Target, a guanylate cyclase domain-containing protein from Thermomonosporaceae: MLFRPLLAIDIMGYSVRSPRMQFQAQTDLLAAMETAADVAGLDRGRWMQQVSGDGELDVLPGDDDIVTVVGRYAPALERALAETNRRAAPDRRLRVRLALHHGALIMGPETFFGPAGDAPVVVSRLLDARPLRRYLTVHPERNVALIVSKQIFREVVCSGFCALPPTHFHLIRTTIKGVVYQGYIYDPG

Starting minibinder: MSFFEIAWDLIDEVEARYDDGDWDVVVYQEDGEWVVELYTDDDEEIYYYADPDGEILRVIVSAAR

Here is the predicted structure of the unmutated complex.
Amino acid sequence: MLFRPLLAIDIMGYSVRSPRMQFQAQTDLLAAMETAADVAGLDRGRWMQQVSGDGELDVLPGDDDIVTVVGRYAPALERALAETNRRAAPDRRLRVRLALHHGALIMGPETFFGPAGDAPVVVSRLLDARPLRRYLTVHPERNVALIVSKQIFREVVCSGFCALPPTHFHLIRTTIKGVVYQGYIYDPG
Amino acid sequence: MSFFEIAWDLIDEVEARYDDGDWDVVVYQEDGEWVVELYTDDDEEIYYYADPDGEILRVIVSAAR
């Protein structure tokens, strides 16, 4: 049983792109995520990455500074995507939903199918919340829609050490099959 | 009442009025009012507007297209 930061990310509008543009979106995403990690002082090579066609689920090292992960990675990713998109045609523009959680999971060197446990479920449910999907539609100037779990909000955002102020977050609930998931969507204005 | 206490109370009140299926809700402030957006199983969007003290003033339903 491990206690780790989790990061889940999905590409907006992936399935409606042509196969060539799907491949380009994946390539652009990997480059932007690497740039954002470098800018934030994180080593993406140490992440356990479960990559899919439209995104990935990542488990970060336990010794990563969770305040840095929450407070610096998302803004760095926004800047990296803004640079990618500056001269991109509309069908190449890359915009993403990003979810952050910190929780218990099971994985090992042989966990080829990705992490098991409740934490991967929580981060995936938050990533799929309809207010998060709508955020990018309502805010065409933004390239990253960020949601954090209740645990991340309370322990990191509200700690006084996080670069993202608590007053820039909106409370959300998503209820799926009678199970309530709580999170906070970042909206700097 | 704190900002988050009012936000929680509004979500609880809106949820009590909606009693079916899977739903998503977000609460924020806009133009001096609270806004609660509720997303239903039928992809309807229901907007609740409340004054700064959390009293609901009006409800707007956006029908699925």

Every structure and outcome here is a computed prediction, with no affinity measured.

## Variant 1

What happens on mutating the binder's tyrosine 39 to arginine and aspartate 43 to alanine? Predicted affinity falls sharply, and the starting design is kept.

Tyr39, on strand 2, lay against the target's Arg130, Pro131 and Arg134, while Asp43, on strand 3, formed a salt bridge with Arg130. The variant has no reliable pose, but adding positive charge and removing negative charge probably suits this arginine patch poorly.

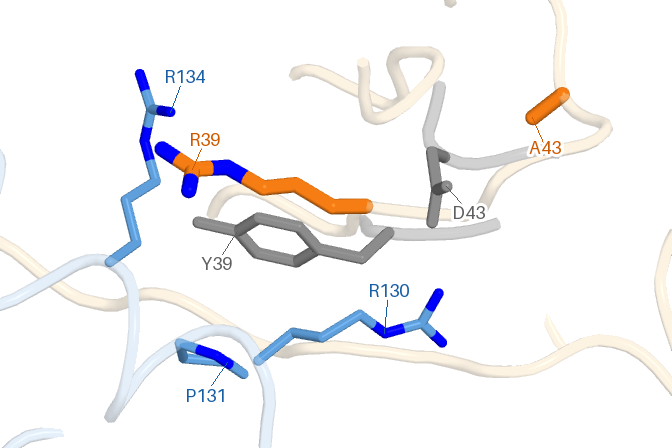
Tyrosine 39 to arginine and aspartate 43 to alanine, overlaid on the earlier pose near Arg130, Pro131 and Arg134 (old side chains gray, new orange, target blue). In every panel, a dashed line is a polar contact in that particular model; only those that persist from model to model count as bonds in the text.

## Variant 2

How does the binder fare with tyrosine 28 to valine and glutamate 45 to aspartate? The pair is predicted to be damaging and is dropped.

Tyr28, on strand 1, touched the target's His170, and Glu45, on strand 3, paired with Arg134. Either shorter replacement might miss its partner, though the pose is too uncertain to tell.

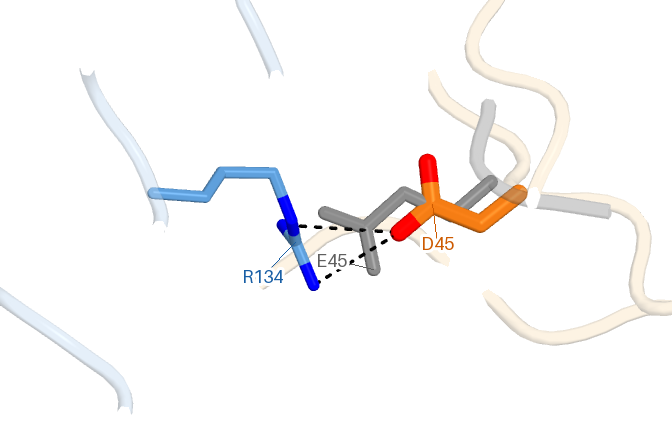
Glutamate 45 to aspartate, near the target's Arg134.

## Variant 3

What does tryptophan 8 to leucine do in the binder's helix? Predicted affinity rises, making this the best design so far.

Trp8 touched the target's Leu171, Arg173 and Gln182, whereas Leu8 touches only Leu171. The binder's Glu15 also stops packing against Arg173. These losses do not explain the gain, although leucine is a natural hydrophobic partner for Leu171.

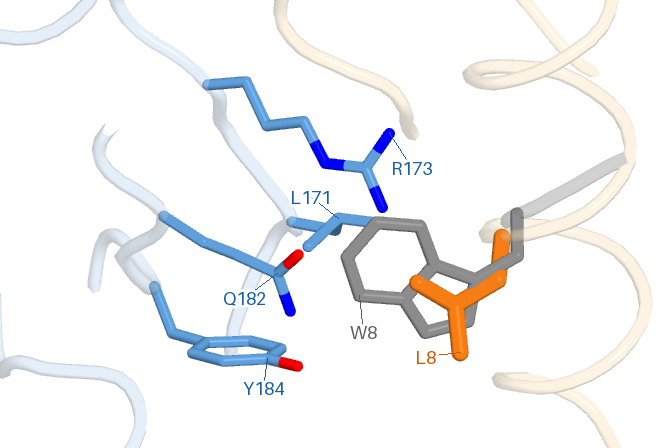
Tryptophan 8 to leucine, with the target's Leu171, Arg173, Gln182 and Tyr184.

## Variant 4

What follows from the binder mutations leucine 8 to isoleucine and aspartate 24 to leucine? They are predicted to be severely damaging, and neither is kept.

Asp24, on strand 1, made a salt bridge with the target's Arg130 and hydrogen bonds to its backbone and to Thr174. Leucine's side chain can make none of these. Isoleucine might also disturb the helix's contact with Leu171, but no dependable pose emerges.

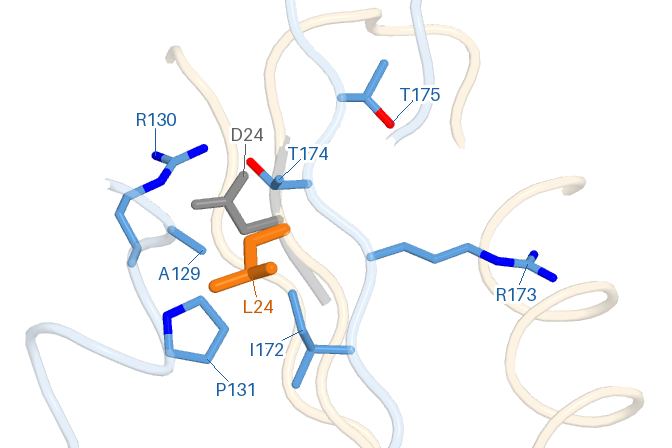
Aspartate 24 to leucine, overlaid on the earlier pose near the target's Arg130, Pro131 and Thr174.

## Variant 5

What is the effect of the binder's tryptophan 23 to tyrosine and alanine 63 to proline? The pair is predicted to be advantageous and joins Leu8 in the best design so far.

On strand 1, Tyr23 preserves the packing and backbone pairing with the target's Thr175 and adds a hydrogen bond to it. The binder's Glu15 packs against Arg173 again, while Asp22 loses a backbone bond to Arg130. Loop position 63 has no lasting target contact before or after. The added bond may help, but neither mutation is tested alone.

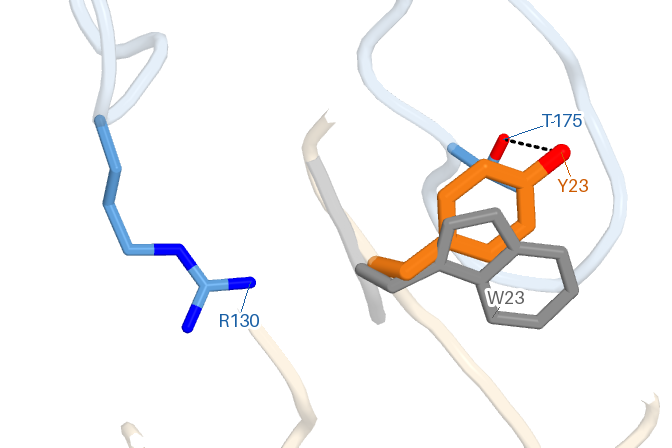
Tryptophan 23 to tyrosine, with the target's Arg130 and Thr175.

## Variant 6

What about the binder's tyrosine 39 to arginine alone? Predicted affinity falls, so Tyr39 stays.

Arg39 gives up the contact with the target's Pro131 and the backbone bond to Arg130, and sits near Arg134, which probably repels it. The binder's Asp24 gains a salt bridge with Arg134 but loses its hydrogen bonds to Thr174 and the Arg130 backbone.

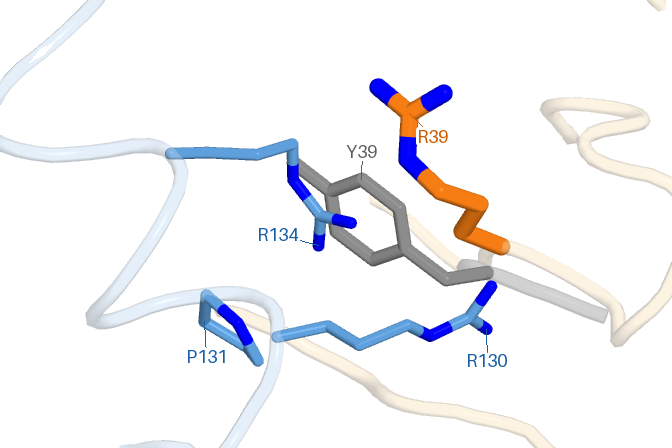
Tyrosine 39 to arginine, with the target's Arg130, Pro131 and Arg134.

## Variant 7

How do aspartate 22 to methionine and aspartate 24 to isoleucine affect the binder? Predicted affinity falls steeply, and both aspartates remain.

Asp22, in the loop before strand 1, touched the target's Thr175 and Ile176 and hydrogen-bonded to the Lys177 backbone. Two hydrophobic side chains presumably cannot replace the aspartates' polar bonds, and the variant's placement is uncertain.

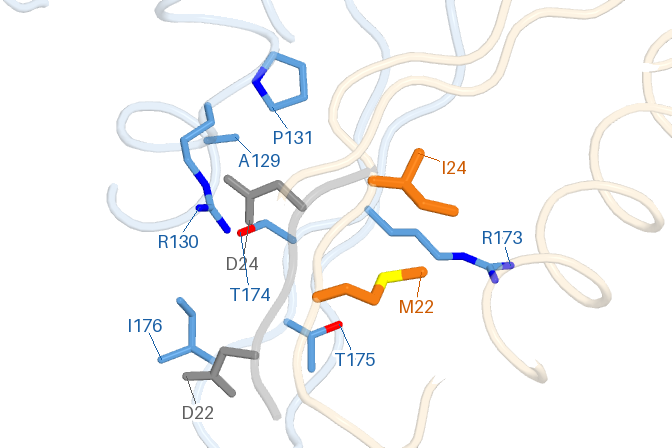
Aspartate 22 to methionine and aspartate 24 to isoleucine, overlaid on the earlier pose near the target's Arg130, Thr174 and Ile176.

## Variant 8

What comes of valine 25 to leucine on the binder's strand 1? It is predicted to be tolerated, with essentially no change, and is not adopted.

Both residues pack against the target's Arg173 and pair with its backbone, an interaction that needs no particular side chain. Nearby, the binder's Tyr23 trades its added hydrogen bond to Thr175 for one through its own backbone.

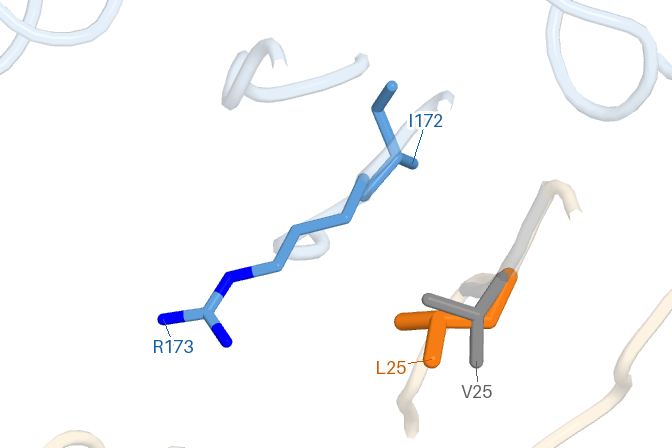
Valine 25 to leucine, with the target's Ile172 and Arg173.

## Variant 9

Suppose the binder takes aspartate 22 to isoleucine and aspartate 24 to tryptophan: what results? Heavy damage is predicted, and the variant is discarded.

No trustworthy pose is found. The carboxylates that bonded to the target's Lys177 backbone, Arg130 and Thr174 are gone, and tryptophan may also crowd the site.

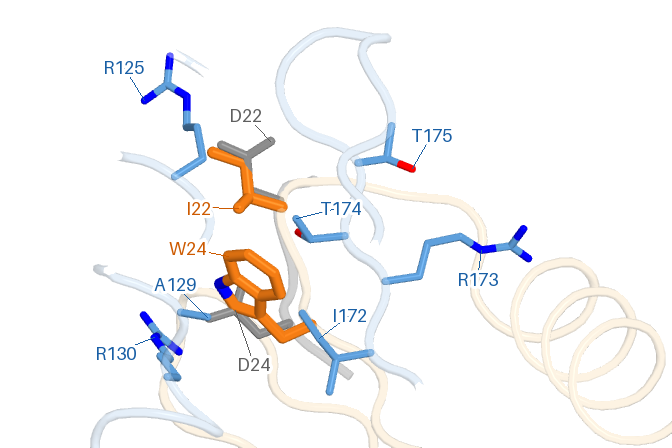
Aspartate 22 to isoleucine and aspartate 24 to tryptophan, near the target's Arg130, Thr174 and Thr175.

## Variant 10

Where do phenylalanine 4 to tryptophan and aspartate 22 to glycine leave the binder? Predicted affinity falls, and neither mutation carries forward.

In the helix, Trp4 keeps Phe4's contacts with the target's Phe153 and Tyr184 but misses Pro166. Gly22 loses the bond to Lys177. The binder's Gly21 now pairs with Gly178, and Asp41 replaces Asp43 as a partner for Arg130, apparently without making up the loss.

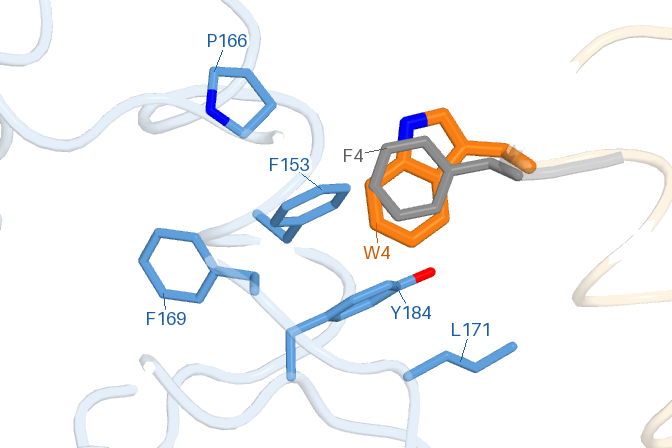
Phenylalanine 4 to tryptophan, with the target's Phe153, Pro166 and Tyr184.

## Variant 11

How does the binder respond to alanine 7 to leucine and aspartate 24 to serine? A large fall in affinity is predicted, so both are set aside.

Ser24 still hydrogen-bonds to the target's Thr174 but loses its contacts with Arg130, suggesting that polarity alone is insufficient. The helix may share the blame: Leu7, like alanine, only grazes Leu171, while Phe4 loses Phe153 and Pro166, and Leu8 loses Leu171.

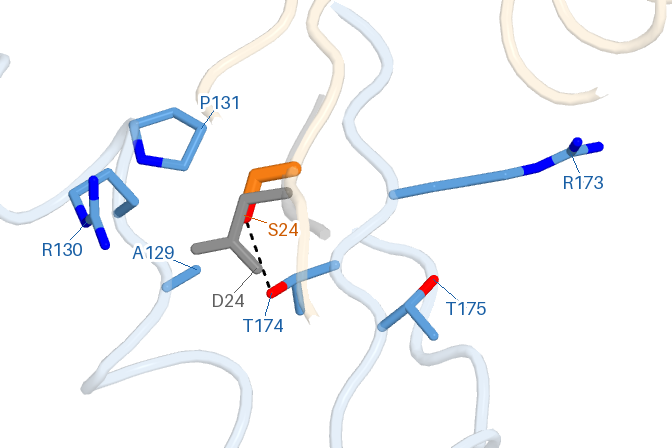
Aspartate 24 to serine, with the target's Arg130, Pro131 and Thr174.

## Variant 12

What does threonine 40 to asparagine do on the binder's strand 2? It is predicted to be damaging, and Thr40 is retained.

The backbone bond to the target's Arg130 survives, so the local contact offers no explanation. The cost may be indirect, since the binder's Glu15 stops packing against Arg173 and Tyr23 loses a bond to Thr175.

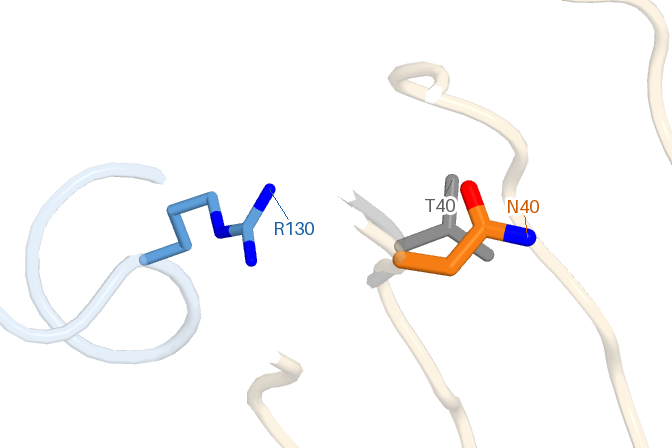
Threonine 40 to asparagine, beside the target's Arg130.

## Variant 13

What happens when the binder combines isoleucine 11 to alanine with valine 25 to leucine? Predicted affinity rises, and both enter the best design so far.

In the helix, Ile11 packed against the target's Leu171 and Arg173, which Ala11 only brushes. Leu25 keeps its contacts with Arg173, and the binder's Phe4 additionally reaches Thr167. Since Leu25 alone was neutral, the gain likely needs Ala11, which perhaps makes room for the leucine or lets the helix settle.

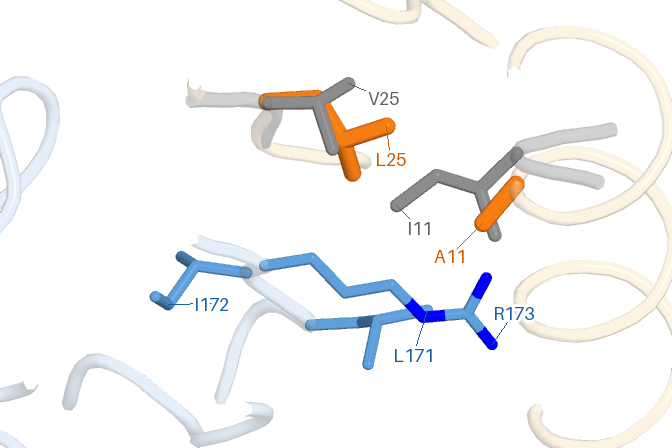
Isoleucine 11 to alanine and valine 25 to leucine, with the target's Leu171, Ile172 and Arg173.

## Variant 14

What is the result of alanine 7 to lysine and leucine 8 to valine in the binder's helix? The pair is predicted to be damaging and is not kept.

Lys7 gains packing against the target's Leu171 and a hydrogen bond to the Phe169 backbone. However, the shorter Val8 only skims Leu171, and the binder's Phe4 loses Thr167, which may outweigh those gains.

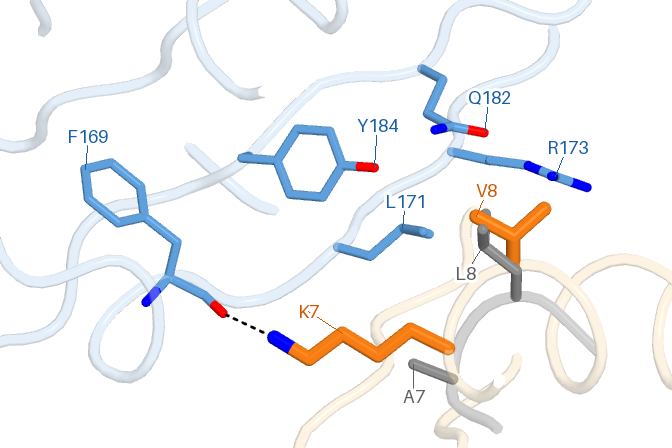
Alanine 7 to lysine and leucine 8 to valine, near the target's Phe169, Leu171 and Arg173.

## Variant 15

How does the binder's aspartate 22 to leucine fare alone? Predicted affinity falls, leaving Asp22 in place.

Asp22 hydrogen-bonded to the backbone of the target's Lys177 and Gly178 and touched Thr175 and Ile176. Leu22 keeps only the Thr175 contact, suggesting that this loop needs a hydrogen-bond acceptor.

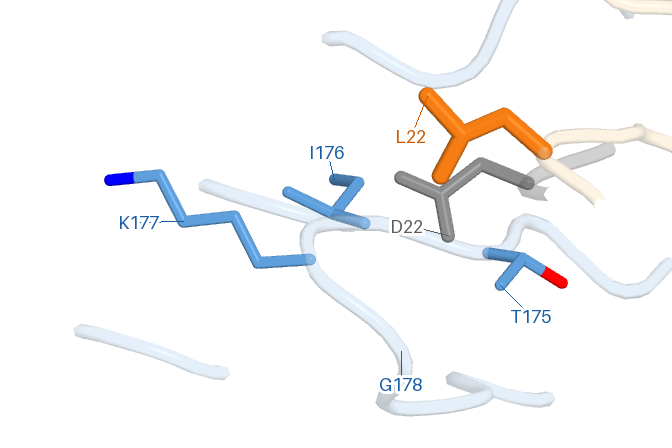
Aspartate 22 to leucine, with the target's Thr175, Ile176, Lys177 and Gly178.

## Variant 16

What do valine 26 to leucine and tyrosine 47 to glutamate do to the binder? Predicted affinity holds about level, and the best design so far stands.

On strand 1, Leu26 touches the target's Pro131 and Ile172, as valine did. On strand 3, Tyr47 only grazed Arg134, and Glu47 finds no steady partner. The binder's Asp24 and Asp43 lose their salt bridges with Arg130, and the contacts do not explain why this costs so little.

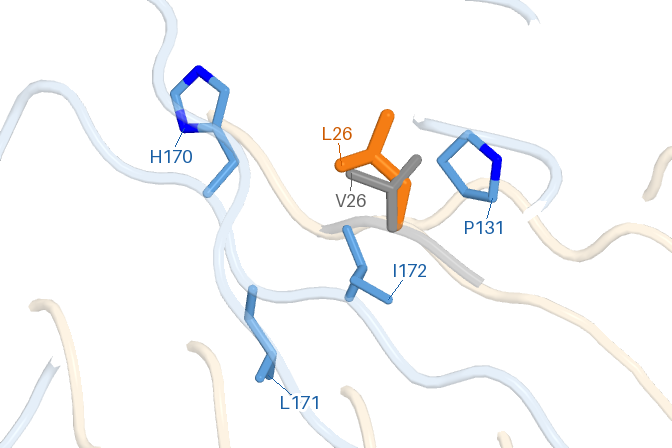
Valine 26 to leucine, near the target's Pro131 and Ile172.

## What the predictions favor

The best design overall is variant 13, which carries Leu8, Ala11, Tyr23, Leu25 and Pro63 and is predicted, with a confidently modelled interface, to bind far better than the start: MSFFEIALDLADEVEARYDDGDYDLVVYQEDGEWVVELYTDDDEEIYYYADPDGEILRVIVSPAR

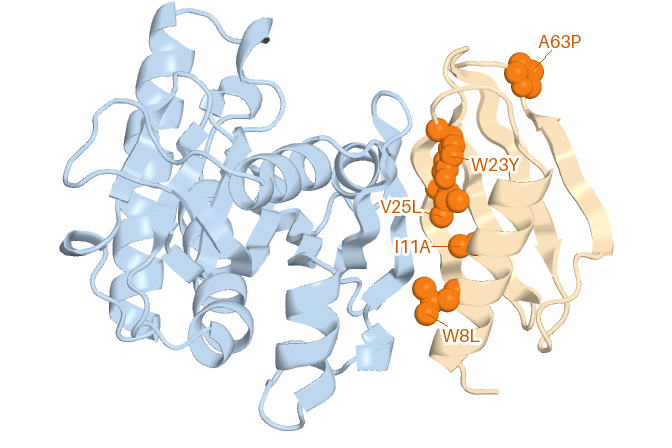
The final complex, with the target pale blue, the binder pale orange and the mutated side chains as orange spheres.

The predictions favor a binder strand whose positions 23, 25 and 27 pair with the backbone of the target's Thr175, Arg173 and Leu171. Tyrosine suits position 23, and valine or leucine fits at 26. In the helix, they favor Phe4 against the target's Phe153, Pro166 and Thr167, Leu8 against Leu171, and a small residue at 11 together with Leu25.

Acidic binder residues meet the target's arginines: Asp24 and Asp43 at Arg130, Asp12 and Glu15 at Arg173, and Glu45 at Arg134. Every variant replacing Asp24 is predicted to be far worse, although each carries a second mutation. The predictions also favor keeping the binder's Tyr39 and Thr40 beside Arg130, and Asp22 to accept hydrogen bonds from the target's loop. They disfavor positive charge at 39, asparagine at 40 and hydrophobic replacements at 22 or 24.